# Nanobody edits against sugar fermentation stimulation protein B

Target, sugar fermentation stimulation protein B (possibly one domain of it): MESKLIDWHPADIIAGLRKKGTSMAAESRRNGLSSSTLANALTRPWPKGEVIIAKVLETDPWVIWPSRYHDPKTHAFIDRTRLMRSARRANSDTK

Starting nanobody (VHH): QVQLVESGGGMVQPGGSLRLSCAASGFTNKGSSSSWVRRAPGKGPEWVSVIIGNGSNISYADSVEGRFTISRDNAKNTLYLQMNSLKPEDTALYYCARPELGPFGPIRLYWGQGTQVTVSS

Structure prediction before any mutation:
């Protein structure tokens, strides 16, 4: 089996939440966000929102969005969740 | 504690085959992402293949596509790499790599110690 890394379709993510007895809006509120905020993870990279959704779906964020966690040319794994914590370290890595 | 142990390396002639294995233990998600990564002499790491979930999502580096096959047995928590039509350029130390999301949010990318593959006549 040969394929490019393919993210889950947003409809499948939403349906997955429904099968868990919840919704995007409900999970957004449960995490202290406005009802519409968590849905931003469906349209653009946002590691915090991705972790929230993945935990509800009982999987890892790089299973749902492999394209966000692997370089498209080299396929090297990219640790995007480290960006969630870099502000605590007073990150000065460049530019 | 998580652990990754590679095996199956060795010396083969060009055109030969090898099958690598990577036994994983201690990981919280058996169906997560897993990769084979190689480091050839004088080169940095090259991701040769990635398998996501239960095998529904697979990718290969162009240099190995059509010759290498990644697979996994989630029940045994074991990752495989079948390497066919081996070339001298495939000589490298081969690692399996697997990310894990910790309870506090940081990803840790775990690596084994590697298994040496040497292709020469």
């Amino acid at each position: 089996m040969e394929s490019k890394l393919i993210d889950w379709h947003p409809a499948d993510i939403i349906a997955g939440l429904r099968k868990k007895g919840t919704s995007m809006a409900a999970e957004s509120r449960r995490n202290g966000l406005s009802s519409s905020t968590l849905a931003n993870a469906l349209t653009r990279p946002w590691p915090k929102g991705e972790v929230i959704i993945a935990k509800v779906l009982e999987t890892d964020p790089w299973v749902i969005w492999p394209s966000r966690y692997h370089d498209p040319k080299t396929h090297a794994f990219i640790d995007r969740t480290r960006l969630m914590r870099s502000a605590r370290r007073a990150n000065s890595d460049t530019k | 504690q998580v652990q990754l142990v590679e095996s199956g390396g060795g010396m083969v002639q060009p055109g030969g085959s090898l099958r690598l294995s990577c036994a994983a233990s201690g990981f919280t998600n058996k169906g997560s992402s897993s990769s084979w990564v190689r480091r050839a002499p004088g080169k940095g790491p090259e991701w040769v293949s990635v398998i996501i979930g239960n095998g529904s999502n697979i990718s290969y580096a162009d240099s190995v596509e059509g010759r290498f096959t990644i697979s996994r047995d989630n029940a045994k928590n074991t990752l495989y790499l079948q390497m066919n039509s081996l070339k001298p350029e495939d000589t490298a130390l081969y690692y399996c790599a697997r990310p894990e999301l910790g309870p506090f949010g940081p990803i840790r990318l775990y690596w084994g110690q590697g298994t040496q593959v040497t292709v020469s006549s």

The site centres on target W62, a helical residue met by binder S33 in CDR1 and P99, L101 and I107 in CDR3. CDR3 also covers target F77, while CDR2 lies against target L5, V63, P66, H70 and H75. Numbering is sequential along each chain and follows no antibody scheme.

All structures and effects on binding here are computed, and none is measured. Each variant is built on and compared with the best design so far, called the baseline.

## N29Y, I52V and I107H

Together, N29Y, I52V and I107H make predicted binding far weaker. In the baseline, binder I52 rests on target L5, V63 and P66, binder I107 meets target W62, Y69, F77 and T81, and binder N29 has no consistent partner. The variant cannot be placed reliably, so its contacts are unknown and no single edit can be blamed.

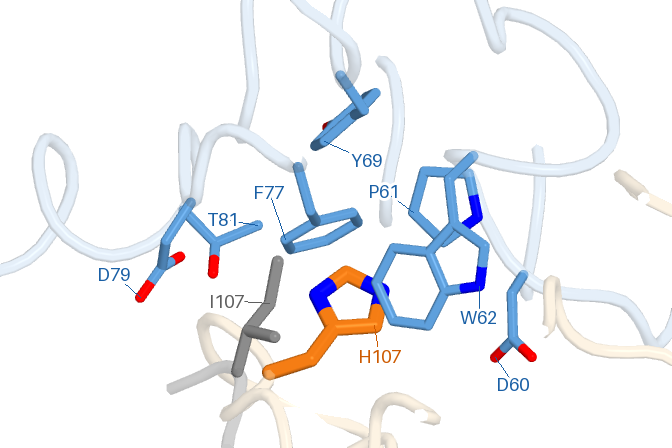
I107H overlaid on the baseline pose near target W62, Y69 and F77, with the old side chain gray, the new one orange and target residues blue. Each close-up shows one of several predicted models, with close polar atoms joined by dashes; the text goes by what most predictions agree on, which may be fewer bonds.

## N29Y, S32Y and S33Q

The variant with N29Y, S32Y and S33Q is far inferior by the score. Binder S33 originally lies against target W62, and binder S32 grazes target D60, W62 and V63. No dependable complex emerges with the larger CDR1 residues, perhaps because there is little room beside the tryptophan.

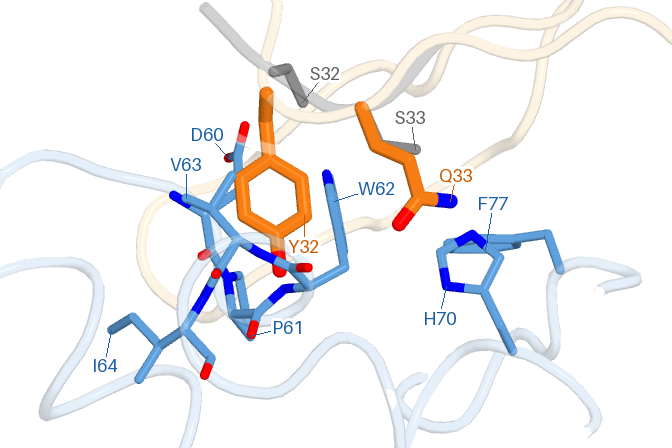
S33Q and S32Y on the baseline pose, beside target D60, W62 and V63.

## P99S

P99S alone is expected to reduce affinity sharply. The proline in binder CDR3 sits against target W62 and F77, and the serine variant has no clear binding mode. A small polar side chain is probably a poor substitute for a nonpolar ring against these aromatics, and it may also loosen the loop.

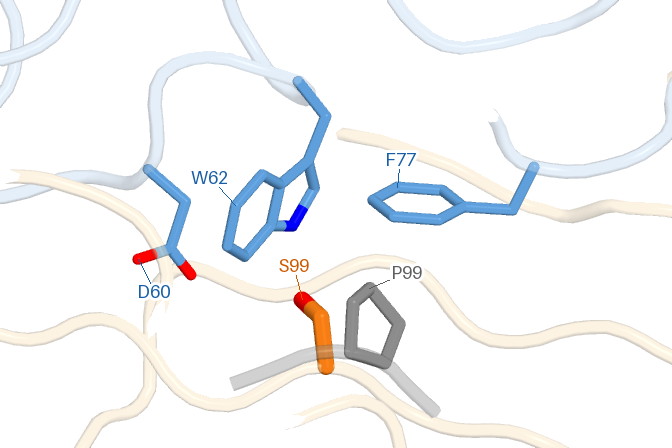
P99S on the baseline pose, with target W62 and F77.

## N57F

With N57F, the nanobody is predicted to bind much more weakly. Binder N57 in CDR2 touches target L5 and hydrogen bonds to the backbone of target I6. A phenyl ring could suit leucine but cannot make that bond, which may explain why the variant's placement is uncertain.

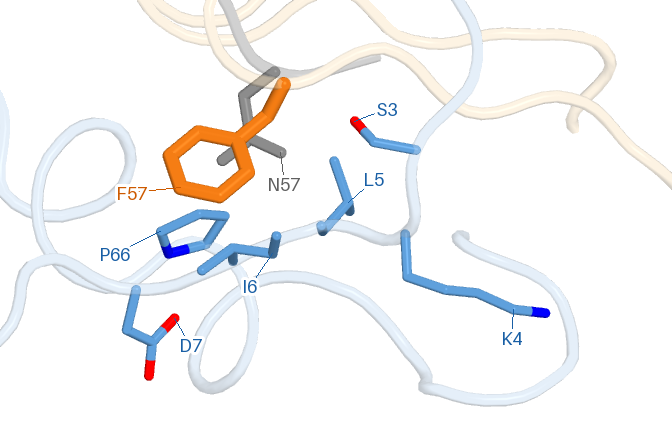
N57F on the baseline pose, near target L5 and I6.

## S56Y and P99I

Pairing S56Y with P99I gives a poorer predicted binder. Binder S56 in CDR2 only brushes target S3, whereas binder P99 engages target W62 and F77. Isoleucine keeps position 99 nonpolar, yet no trustworthy pose results. Proline's shape may matter, although the tyrosine could also contribute.

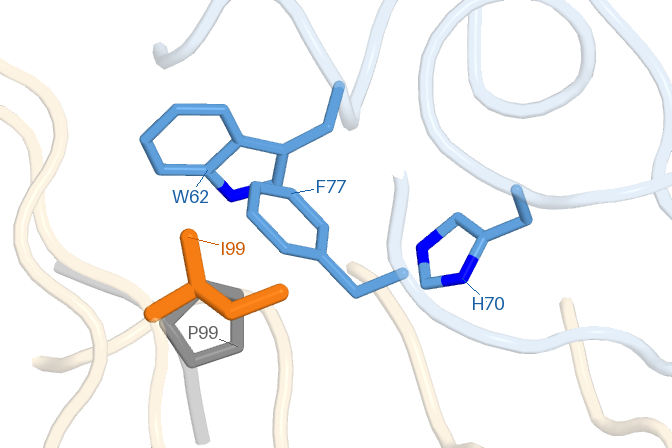
P99I with target W62, H70 and F77.

## I52W

I52W is markedly inferior by the score. The binder's isoleucine fits against a nonpolar patch of target L5, V63 and P66. Tryptophan is also hydrophobic, so excess bulk is the likelier problem, though the modelled complex is too uncertain to confirm a clash.

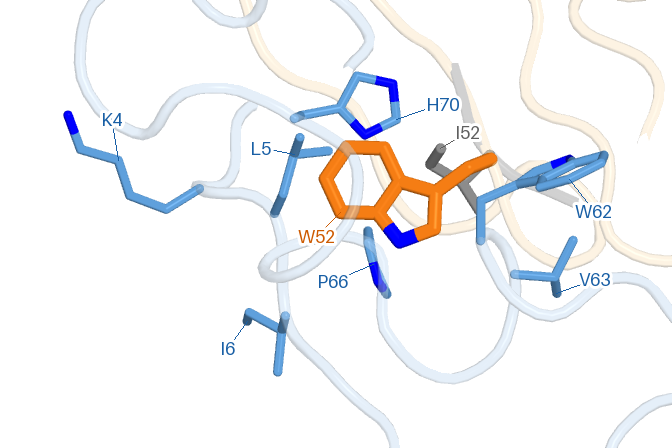
I52W on the baseline pose, against target L5, V63 and P66.

## N29K, S33M and S59H

Predicted binding is much weaker with N29K, S33M and S59H. In the baseline, binder S59 in CDR2 touches target L5 and hydrogen bonds to target H75, while binder S33 adjoins target W62. Enlarging both serines may crowd the interface, but the variant has no reliable pose and the edits cannot be separated.

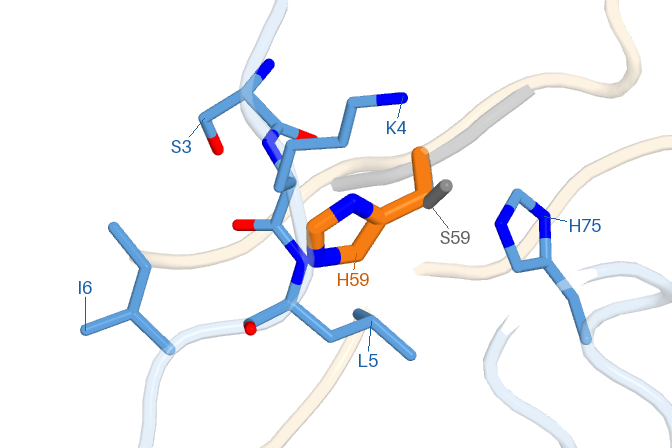
S59H on the baseline pose, near target L5 and H75.

## L101D and F104W

L101D with F104W is expected to reduce affinity greatly. Binder L101 covers target V51, P61 and W62, whereas binder F104 makes no lasting contact. The new contacts are unresolved. Putting a carboxylate on that nonpolar surface is the more plausible cause, though it is not tested alone.

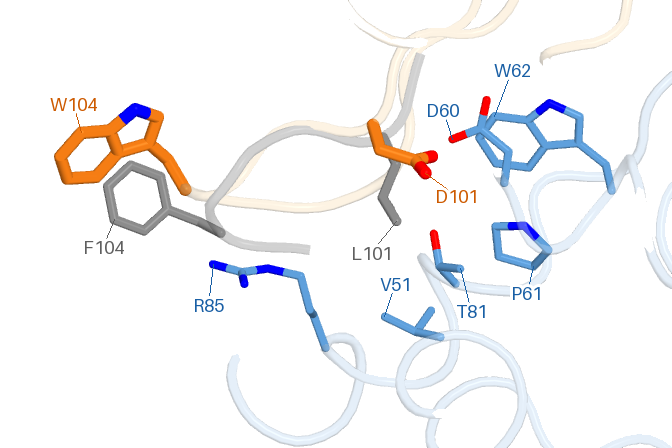
L101D and F104W on the baseline pose, with target V51, P61 and W62.

## P99M

P99M yields a far poorer predicted binder. Methionine could in principle take over the proline's contacts with target W62 and F77, but no convincing complex forms in the model. Alongside the serine and isoleucine variants, this suggests that binder position 99 depends on proline's compact ring or backbone restraint.

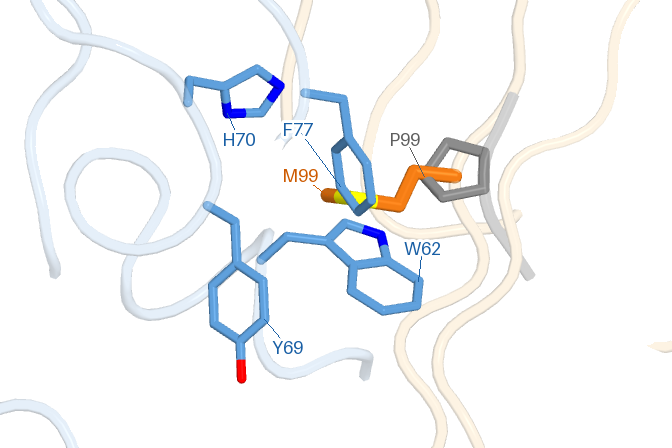
P99M on the baseline pose, beside target W62 and F77.

## I107A

The I107A variant is predicted to bind more tightly and becomes the baseline. Binder I107 spans target W62, Y69, F77 and T81. Alanine retains the packing against target W62, and its backbone now hydrogen bonds to target D79 and T81, possibly because a shorter side chain lets CDR3 approach more closely.

Elsewhere, binder N29 gains contact with target T59 and binder L101 with target T81, while binder I52 loses contact with target L5.

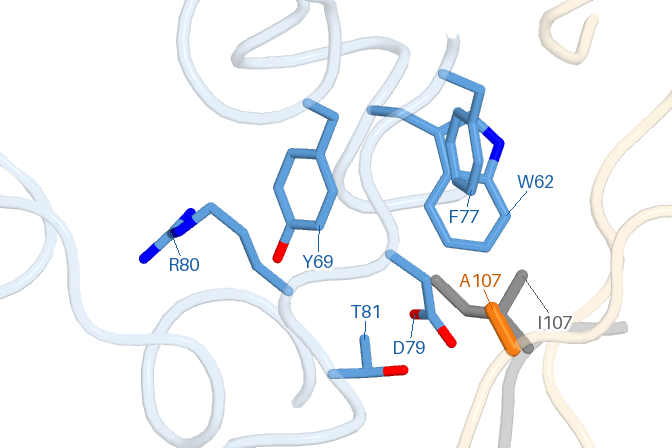
I107A with target W62, F77, D79 and T81.

## S32L, F104V and L109V

Combining S32L, F104V and L109V leaves predicted binding far weaker. In this baseline, binder S32 hydrogen bonds to target D60 and W62, binder L109 leans on target F77, and binder F104 skims target S86 and A87. The variant's position is undetermined. Leucine lacks the serine's hydroxyl, and valine at 109 may fall short of its partner, so either could be responsible.

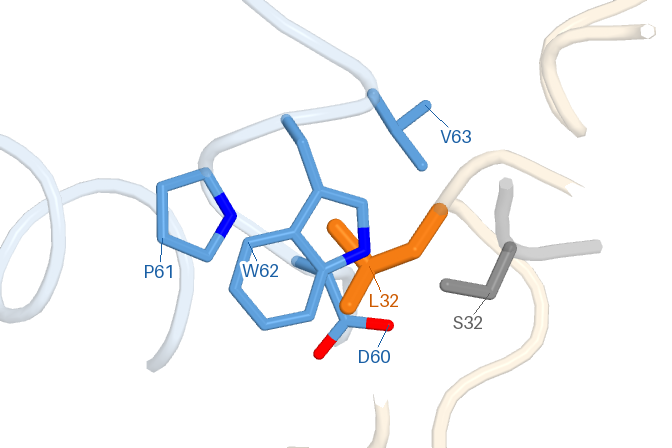
S32L on the baseline pose, near target D60 and W62.

## S32N, I52F and P99F

The S32N, I52F and P99F variant is far inferior by the score. It enlarges the binder serine bonded to target D60 and W62, the isoleucine on target V63 and P66, and the proline on target W62 and F77. No credible pose remains, consistent with the earlier single edits at 52 and 99.

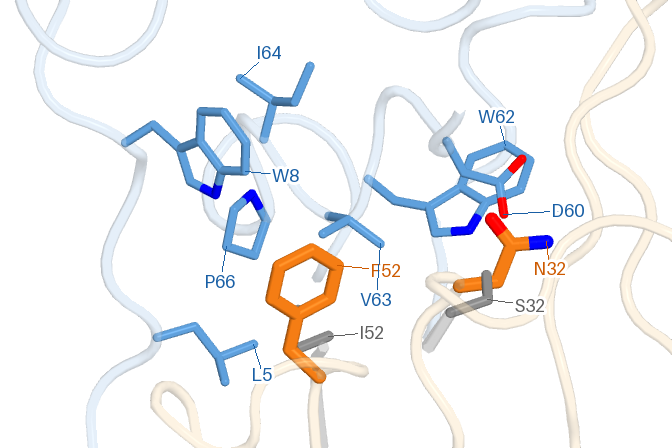
I52F and S32N on the baseline pose, with target D60, W62, V63 and P66.

## N29H and I58K

N29H and I58K together are expected to enhance affinity, and both are carried forward. Binder N29 contacts target T59 and D60, with a hydrogen bond to the latter. Histidine still touches both and extends to target E58, packing against it and bonding to its backbone.

Binder position 58 in CDR2 makes only glancing contact with target S3 and L5 before and after, and binder S59 loses its packing against target H75. The histidine's reach is the more visible explanation, but neither edit is isolated.

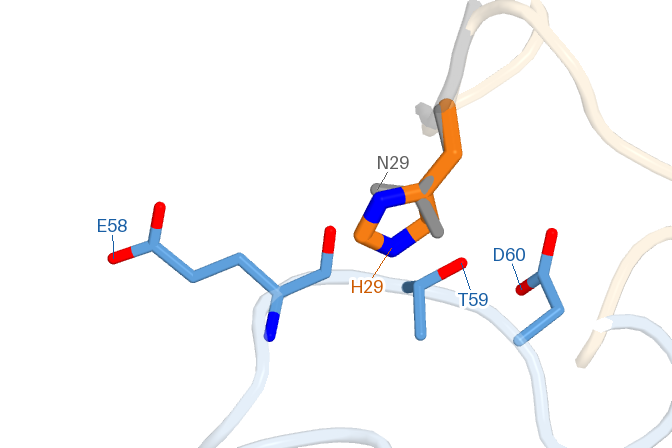
N29H beside target E58, T59 and D60.

## S34A, I52V and G105Y

With S34A, I52V and G105Y, the variant is superior by the score and becomes the baseline. Binder Y105 in CDR3 reaches target V51 and M84, where glycine had no stable contact. Binder V52 keeps the isoleucine's contacts in the preceding baseline with target L5 and V63, but gives up target P66. Binder position 34 has no regular partner either way.

The tyrosine's added nonpolar contact may drive the gain, though the credit cannot be divided. Valine at 52 is tolerated here, which suggests that the first variant's loss involves N29Y or I107H.

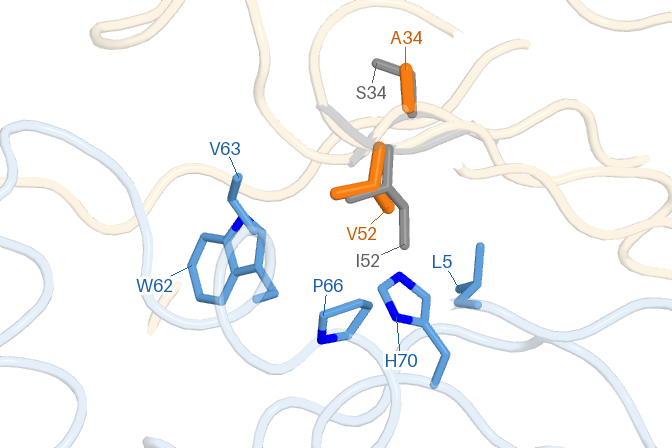
I52V and S34A with target L5, W62, V63 and P66.

## F104Y and A107I

F104Y with A107I leaves predicted binding about the same, so the baseline stands. Binder position 104 stays without a steady partner. Isoleucine at 107 trades the backbone bonds to target D79 and T81 for packing on target Y69, F77 and T81. Binder E100 also comes near the like-charged target D60, and binder P106 loses contact with target R82. These changes may roughly cancel.

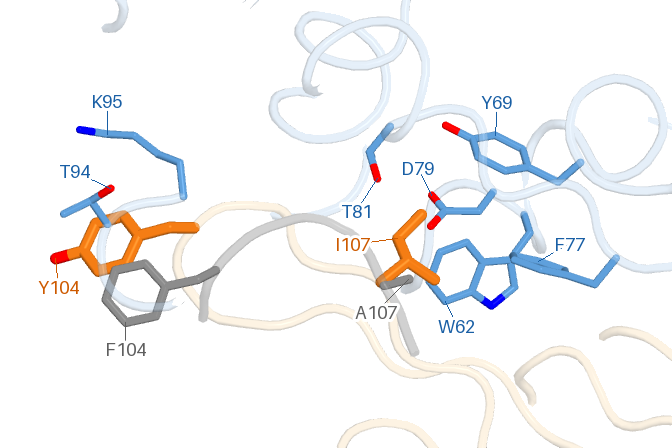
A107I and F104Y with target W62, Y69, F77 and T81.

## S32V, V52M and A107K

The variant carrying S32V, V52M and A107K is predicted to bind much more weakly. It removes the binder hydroxyl beside target D60 and W62, lengthens the side chain facing target L5 and V63, and puts a long, charged residue where alanine meets target W62. Any of these could be costly, and there is no reliable pose to distinguish them.

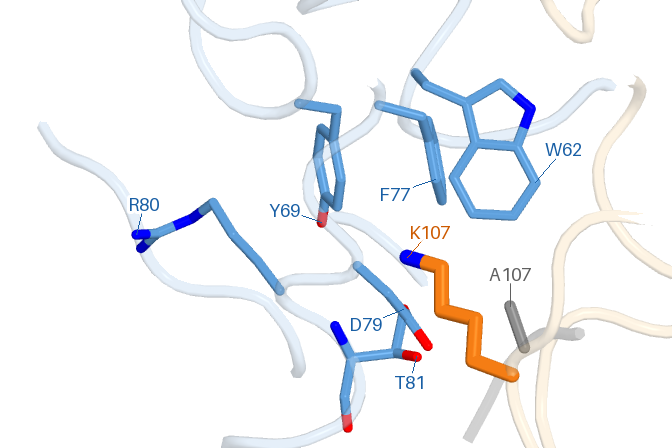
A107K on the baseline pose, near target W62, D79 and T81.

## A107I

A107I alone is about equal by the score and is not kept. The binder's isoleucine contacts target W62, F77 and T81 but lacks the alanine's backbone bonds. Again, binder E100 nears target D60 and binder P106 parts from target R82. Alanine's earlier advantage thus seems to depend on the surrounding sequence, for reasons the contacts do not settle.

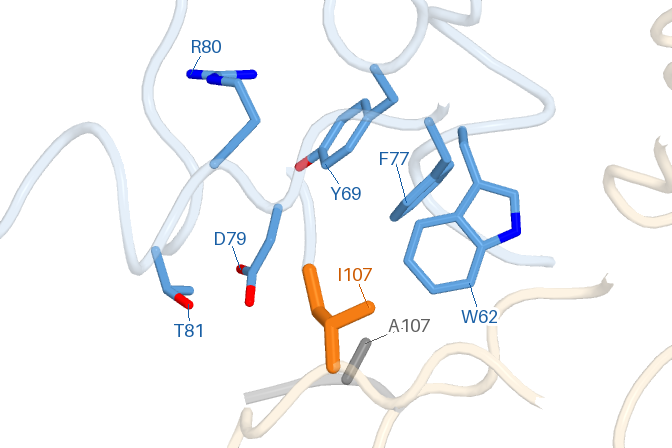
A107I with target W62, F77, D79 and T81.

## The final design

The best design carries N29H, S34A, I52V, I58K, G105Y and I107A. Its predicted binding is far stronger than the starting nanobody's, and its interface is modelled with confidence.

Final sequence: QVQLVESGGGMVQPGGSLRLSCAASGFTHKGSSASWVRRAPGKGPEWVSVIVGNGSNKSYADSVEGRFTISRDNAKNTLYLQMNSLKPEDTALYYCARPELGPFYPARLYWGQGTQVTVSS

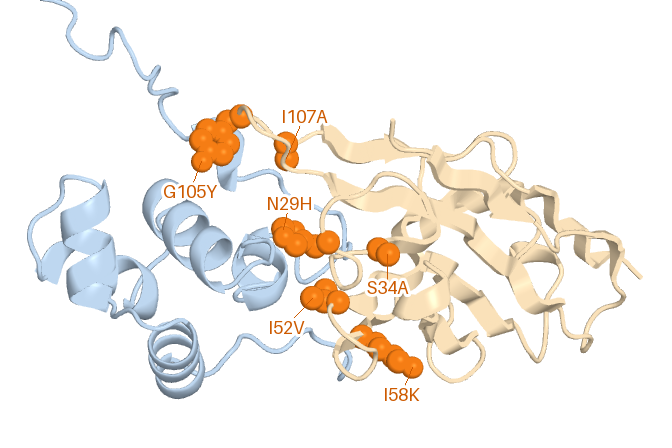
The final complex, with the target pale blue, the binder pale orange and side chains that differ from the start as orange spheres.

## What this target wants from a binder

The predictions favor compact, nonpolar cover for target W62 and F77, supplied by binder P99, L101, A107 and L109. Proline outperforms every replacement tried at 99. At 107, alanine allows backbone hydrogen bonds, and isoleucine does about as well in the final background.

In CDR2, they favor valine or isoleucine at 52 against target L5 and V63, with binder N57 bonding to the backbone of target I6 and binder S59 to target H75. In CDR1, the best design keeps small serines at 32 and 33 beside target W62. Binder H29 on target E58 to D60 and binder Y105 on target V51 and M84 extend the interface, although each arrives with other edits.

The clearest things to avoid, from single edits, are replacing binder P99, tryptophan at 52 and phenylalanine at 57. Combined edits argue less firmly against larger residues at 32, 33 and 59, aspartate at 101, and histidine or lysine at 107.